The target is the regulatory protein RecX from Candidatus Thiosymbion oneisti.

Target sequence: MILEPDIGRAALKLLASREHSRGELRRKLCACGYAETEVERLIEDLADRGLVSDRRMAETYVDERVRKGFGPVRIRQELCHRGLAEELIESSLGRSTQEWLAALSKAHDKRFGPGRACDAKARAQRARFLEYRGFPAQLIADFLNGKDEF

Starting minibinder: SNEEIKEAKIDAFIDLLQDFKRKRREAIDELEDEDDSDDFDDDEVAEKYSSPYIDELERAYDQLLEWVKENQ

Predicted starting complex, target first:
């Protein structure tokens, strides 16, 4: 299947640009008009050759998003949209609370500096930003309350 | 046999593709200071950082297809 010039080239261009899940690849190739049975045979061939892996895609994606300062609530939604199984999503987000707090702290300090919010309006602005980044509400509250006490 | 040679050439191409993906990831990692206020668009980022290597990959794929055509 990989050597079929039309569908093979289409799939390889997608995979060259980034990792894809099986579900993403299926959706994109079917949208190009390739028959579902042809698409499934290609995806199995790609998986057998190691060119597509839902586990590798999830791990790489999570590492990149955490480094960019995004939290587990947003990353879960993004992985769900990429067609990953719930069990894989949960395992790929398996980080300690301390690891998520470190990511939150880095994103906060880059945007606002390390100092505490000067008033309730500033604190609310920071909470909205951290929620937008996908950190859980309790983690945000604990972080911002800790800065107020420290 | 030609089938064994074909599979070896496919494996070599796969190694090239995986090496390109690794180099791309390393280049993206070096841009850790990018503006974090923008929404992440994975397909936009992929296109931005894949273009230096895509021509090399397409040439390699075309060479693989030509070999198969000439030896089948």
């Amino acid at each position: 299947m990989i050597l079929e010039p039309d569908i093979g080239r289409a799939a390889l261009k997608l995979l060259a640009s980034r990792e894809h899940s099986r579900g993403e690849l299926r959706r994109k190739l079917c949208a190009c008009g390739y028959a579902e049975t042809e698409v499934e045979r290609l995806i199995e061939d790609l998986a057998d050759r190691g060119l597509v892996s839902d586990r590798r895609m999830a791990e790489t994606y999570v590492d990149e998003r955490v480094r960019k300062g995004f939290g587990p609530v947003r990353i879960r939604q993004e992985l769900c949209h990429r067609g990953l199984a719930e069990e894989l999503i949960e395992s790929s987000l398996g980080r300690s609370t301390q690891e998520w707090l470190a990511a939150l702290s880095k994103a906060h300090d880059k945007r606002f500096g390390p100092g505490r919010a000067c008033d309730a309006k500033a604190r609310a602005q920071r909470a909205r930003f951290l929620e937008y980044r996908g950190f859980p509400a309790q983690l945000i509250a604990d972080f911002l309350n800790g800065k107020d006490e420290f | 046999s030609n089938e064994e040679i074909k599979e070896a050439k496919i494996d070599a191409f796969i190694d090239l593709l995986q090496d390109f993906k690794r180099k791309r990831r390393e280049a993206i990692d070096e841009l850790e200071d990018e503006d974090d206020s923008d929404d992440f668009d994975d397909d936009e980022v992929a296109e931005k950082y894949s273009s230096p290597y895509i021509d090399e990959l397409e040439r390699a794929y075309d060479q693989l297809l030509e070999w198969v055509k000439e030896n089948q």

Every structure and outcome here is computed, and none has been measured.

We begin with I10L/E32I in the binder. I10, in the first helix, rests against the target's L3 and R49, while E32, in a loop, forms a salt bridge with the target's R67. Predicted affinity holds about steady, so we keep the parent sequence. L10 touches only R49, and I32 lies along the target's E64, R67 and K68. Salt bridges appear elsewhere in the loop and may offset the one lost.

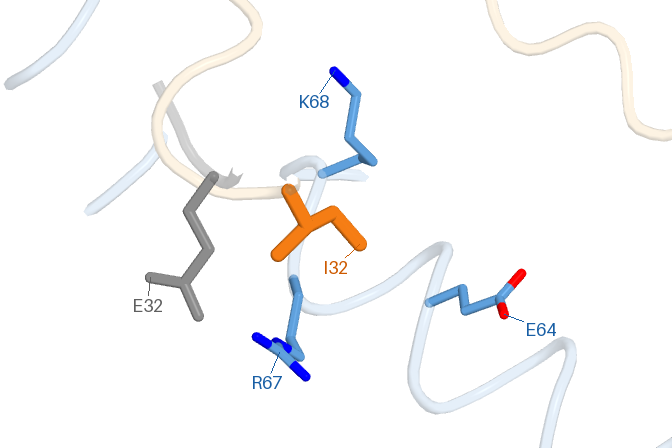
E32I beside the target's E64, R67 and K68, with the old side chain in gray, the new one in orange and target residues in blue. Throughout, dashed lines are the polar contacts of just the one model drawn; the discussion ignores those that don't recur across predictions.

Next comes K6Y/E58D. K6, in the first helix, touches the target's L3, and E58, in the third, pairs with the target's K13. Predicted affinity falls. Y6 still meets L3, and D58 reaches the target's R9 as well as K13. These contacts don't explain the drop, though the binder's E32 does lose its hold on the target's R67.

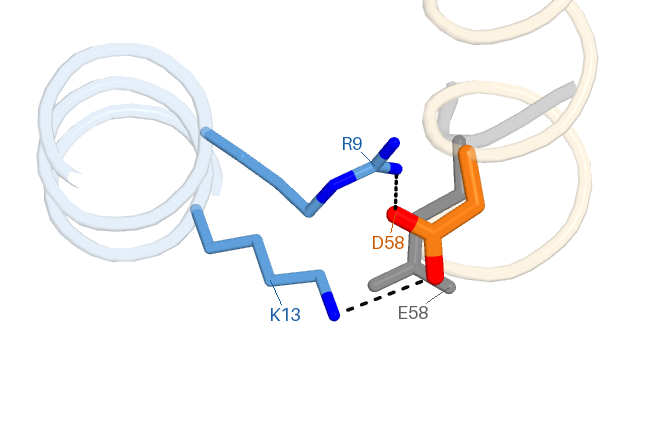
E58D with the target's R9 and K13.

Now take R24A/L64F. R24, in the first helix, lies against the target's S17 and R18 and hydrogen bonds to the S17 backbone. L64, in the third, touches the target's L3. Here predicted affinity falls. F64 keeps its partner, but A24 makes no lasting contact. Alanine is probably too short to reach, although either mutation could be responsible.

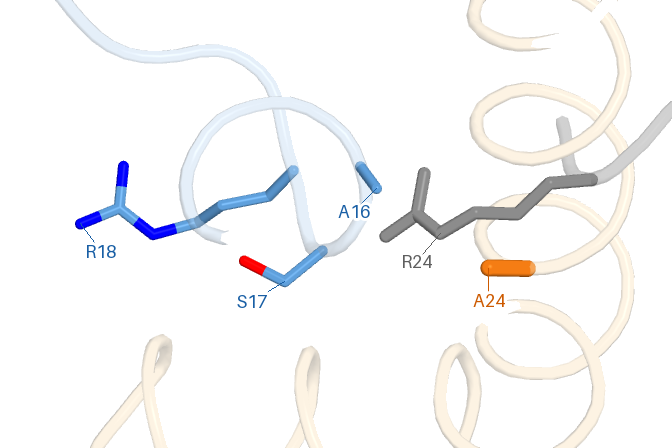
R24A near the target's A16, S17 and R18.

In I14E/D33E, the first helix's I14 starts out nestled against the target's R49 and L51, while the loop's D33 only grazes the target's K110. Predicted affinity falls sharply, and the binder has no reliable placement. A charge at a greasy contact is the likelier culprit, but this pair cannot establish that.

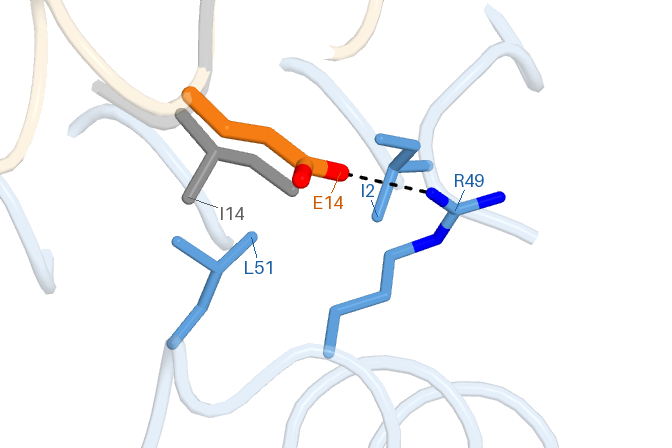
I14E among the target's I2, R49 and L51.

What about Y61K alone? The binder's Y61, in the third helix, lies against the target's R9 and L12 and hydrogen bonds to the backbone of its I2. We see a steep fall in predicted affinity, and the binding mode becomes uncertain. Lysine lacks both the ring and the hydroxyl, and it would presumably bring a positive charge close to R9.

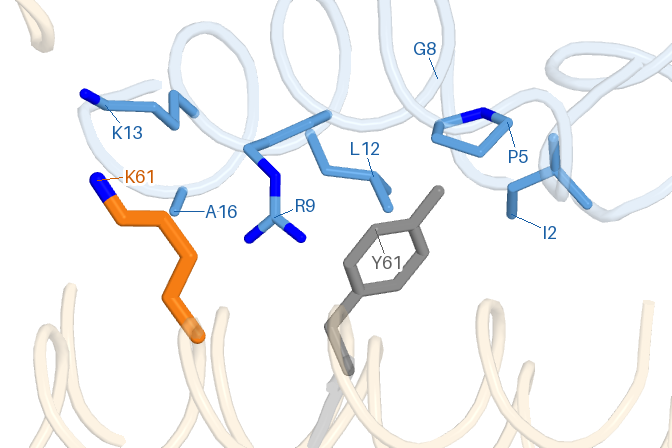
Y61K laid onto the earlier design's pose, with nearby target residues including I2, R9 and L12.

We return to the first helix with L17I/R24Y. L17 touches the target's A16 and L51, and R24 sits on the target's S17 and R18. Predicted affinity rises, and this becomes the parent sequence. I17 now meets L51 and the target's L12. Y24 gives up the hydrogen bond but still covers S17 and R18. The branched isoleucine may fit the nonpolar patch better, or an uncharged ring may be a better neighbor for R18. We can't divide the credit.

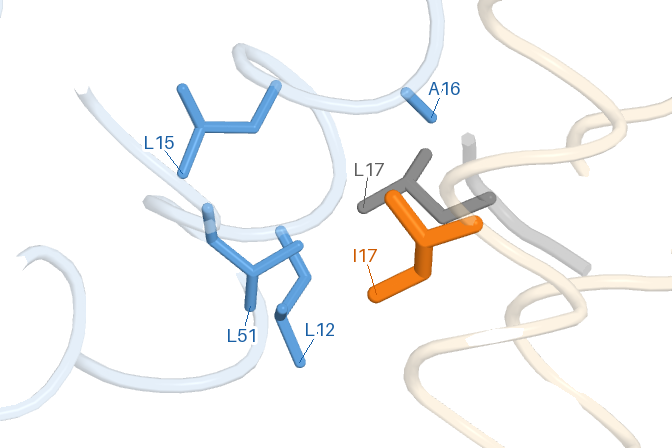
L17I with the target's L12, L15, A16 and L51.

The next design carries L65F, at a third-helix leucine that touches the target's L3 and P5. There is little change in predicted affinity, and leucine stays. F65 keeps only the P5 contact, so this spot seems to accept a ring without benefiting from it.

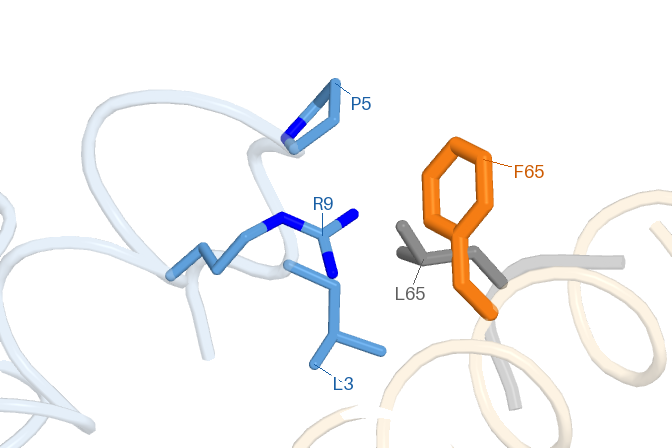
L65F beside the target's L3, P5 and R9.

Consider Y24H/A46Q. Y24 covers the target's S17 and R18, and A46, in the second helix, also touches R18. Predicted affinity falls a long way, leaving no dependable model of the complex. Histidine offers less surface than tyrosine, and glutamine needs more room than alanine, so either might upset the fit around R18.

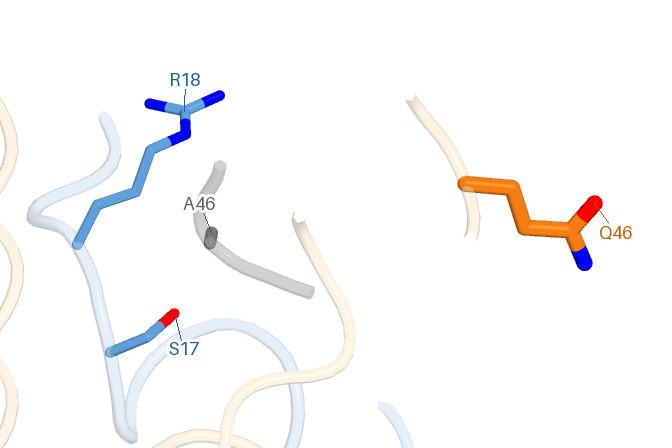
A46Q laid onto the earlier design's pose, next to the target's S17 and R18.

I54N changes a third-helix residue that just brushes the target's K13. Predicted affinity rises, so N54 joins the parent sequence. The asparagine has no persistent partner on the target, and the binder's D38 actually loses its contacts with the target's R74 and Y132. The gain belongs to this mutation, but the contacts leave it unexplained.

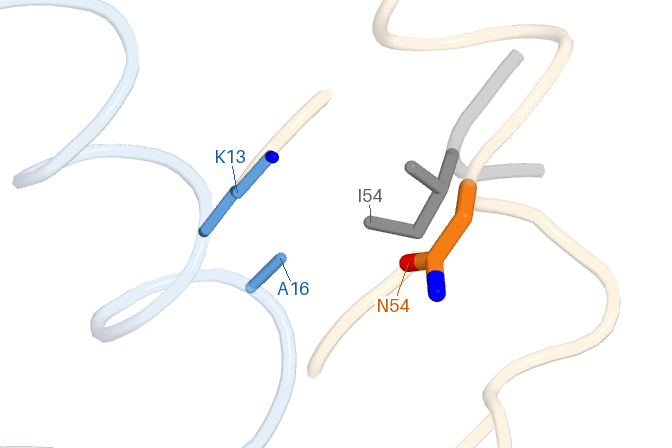
I54N near the target's K13 and A16.

Now we have Q18Y/Y61K. Q18, in the first helix, touches the target's L51 and hydrogen bonds to the backbone of its G50. The binder's Y61 lies on the target's R9 and L12 and bonds to the backbone at I2 and E4. The result is a large fall in predicted affinity, with no trustworthy pose. Y61K did that by itself earlier, so we learn little about Q18Y.

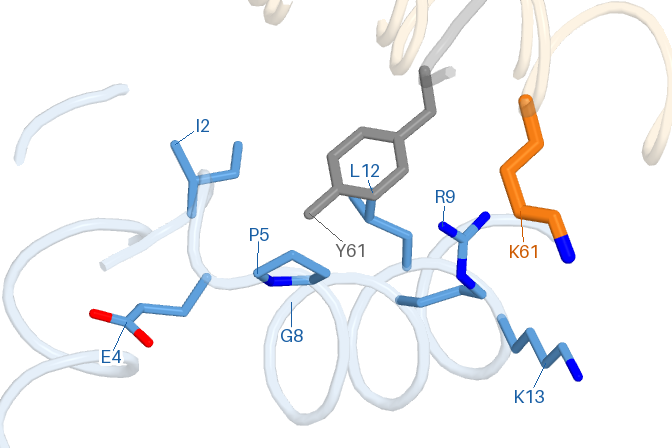
Y61K laid onto the earlier design's pose, among target residues including I2, E4, R9 and L12.

Then Y61K appears alone on the current parent sequence, replacing the same tyrosine with the same contacts. Predicted affinity again falls steeply, and the pose is unresolved. Even with the mutations adopted since the start, the interface appears to depend on this ring and its hydrogen bonds.

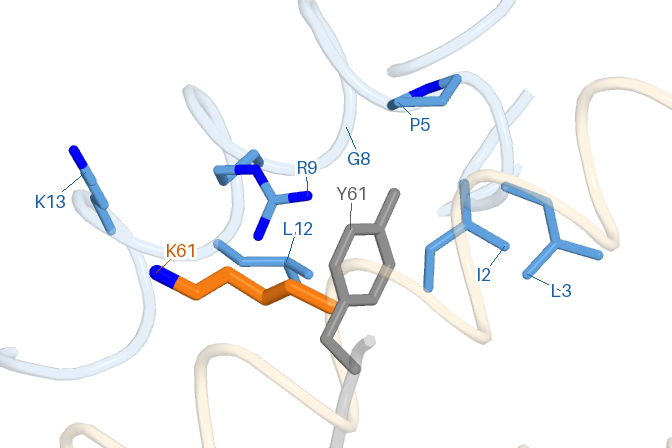
Y61K laid onto the earlier design's pose, with the target's I2, L3, P5, G8, R9, L12 and K13.

I10V/E32D shortens two side chains. I10 touches the target's L3 and R49, and E32 by now pairs with the target's K68. Down goes predicted affinity, yet V10 and D32 keep all those partners. Shorter side chains may make the same contacts less snugly, but that is a guess.

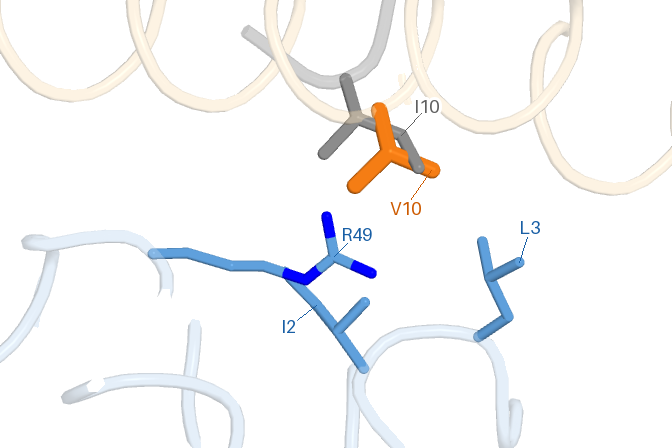
I10V with the target's I2, L3 and R49.

Let's turn to I14W/D42E. I14 sits among the target's I2, R49 and L51. D42, in the second helix, touches the target's R18 and forms a salt bridge with its R82. Predicted affinity falls heavily, and no convincing complex emerges. Tryptophan may be too bulky for the space isoleucine fills, though D42E could contribute.

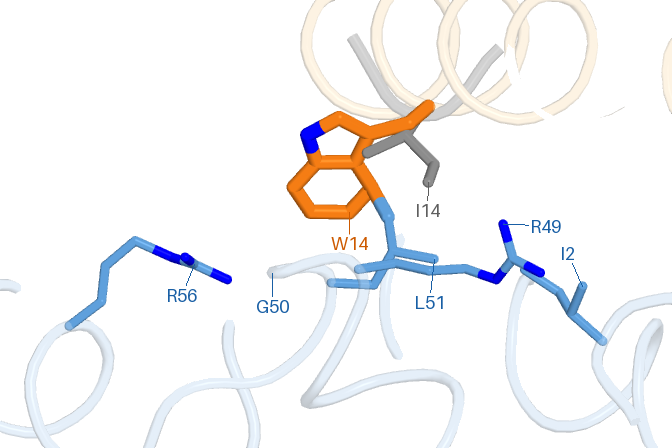
I14W amid the target's I2, R49, G50, L51 and R56.

I14S, on its own, replaces that same isoleucine between the target's I2, R49 and L51. The fall in predicted affinity is large. S14 holds on to L51 only. With charged, bulky and small polar replacements all faring badly, this site seems to want a medium-sized hydrophobic side chain.

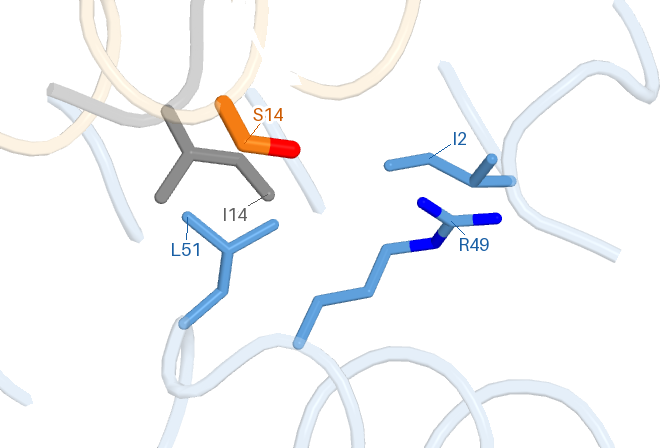
I14S with the target's I2, R49 and L51.

In D42E/E58D, two acids trade lengths. D42 touches the target's R18 and pairs with its R82, while E58 now pairs with the target's R9. Predicted affinity is essentially level, and the parent sequence stands. E42 forms salt bridges with both R18 and R82 but sits near the like charge of the target's E64. D58 adds a bridge to the target's K13. Gains and costs may cancel, and tolerance of E42 here points to tryptophan as the earlier problem.

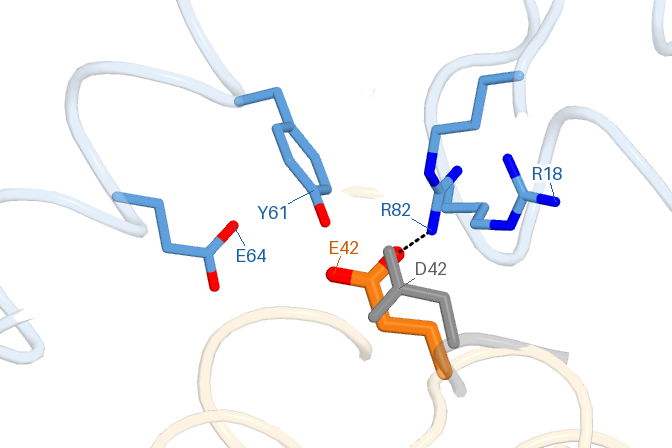
D42E with the target's R18, Y61, E64 and R82.

Next is S37D/E58D. S37, in the loop, has no regular contact with the target, and E58 pairs with the target's R9. Predicted affinity rises, and both mutations are kept. D58 bridges R9 and K13 on the target, while the binder's I17 and K21 gain contacts with the target's A16. D37 finds no stable partner, though its charge may suit the basic surface facing the loop. E58D made the same bridges in designs that did not improve, so we cannot credit it alone.

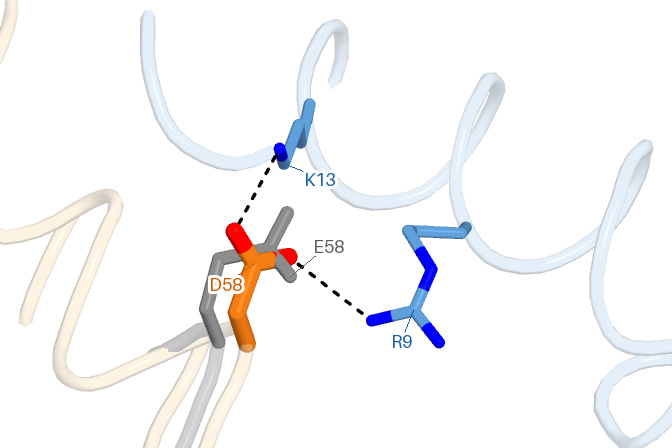
E58D with the target's R9 and K13.

That gives us the best design overall, L17I/R24Y/S37D/I54N/E58D, with a confidently modelled interface and predicted affinity far above the start.

Final sequence: SNEEIKEAKIDAFIDLIQDFKRKYREAIDELEDEDDDDDFDDDEVAEKYSSPYNDELDRAYDQLLEWVKENQ

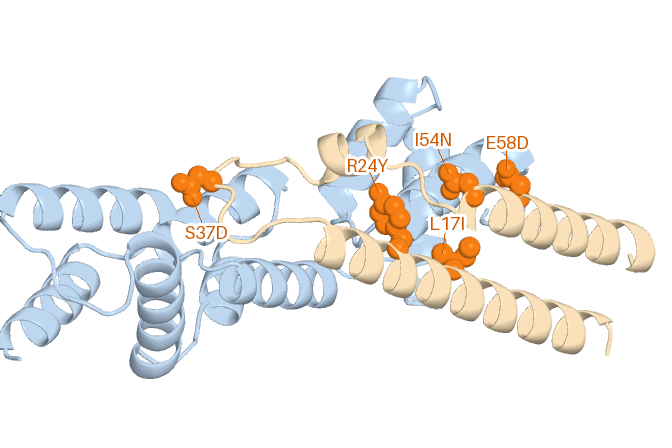
The whole final complex, with the target in pale blue, the binder in pale orange and the side chains that differ from the start as orange spheres.

So what does this target want? The predictions favor a hydrophobic core with two anchors on the binder. One is isoleucine at 14, against the target's I2, R49 and L51. The other is tyrosine at 61, lying on the target's P5, R9 and L12 and hydrogen bonding to the backbone nearby. Around them, the binder's I10, F13, I17, L64 and L65 extend the nonpolar contact, and Y24 covers the target's S17.

Beyond that core, the favored design meets a largely basic surface with acids. The binder's D58 and D62 face the target's R9, with D58 also reaching K13. Its D42 and D43 engage the target's R82, R18 and K28, and its acidic loop meets further arginines and a lysine. Asparagine is preferred to isoleucine at binder position 54, for reasons we can't see.

The predictions argue most clearly against lysine at binder position 61 and serine at 14. Less directly, they discourage charge or bulk at 14, smaller side chains at 10 and 24, and glutamine at 46, all tested only in pairs. An extra salt bridge is no guarantee of higher predicted affinity.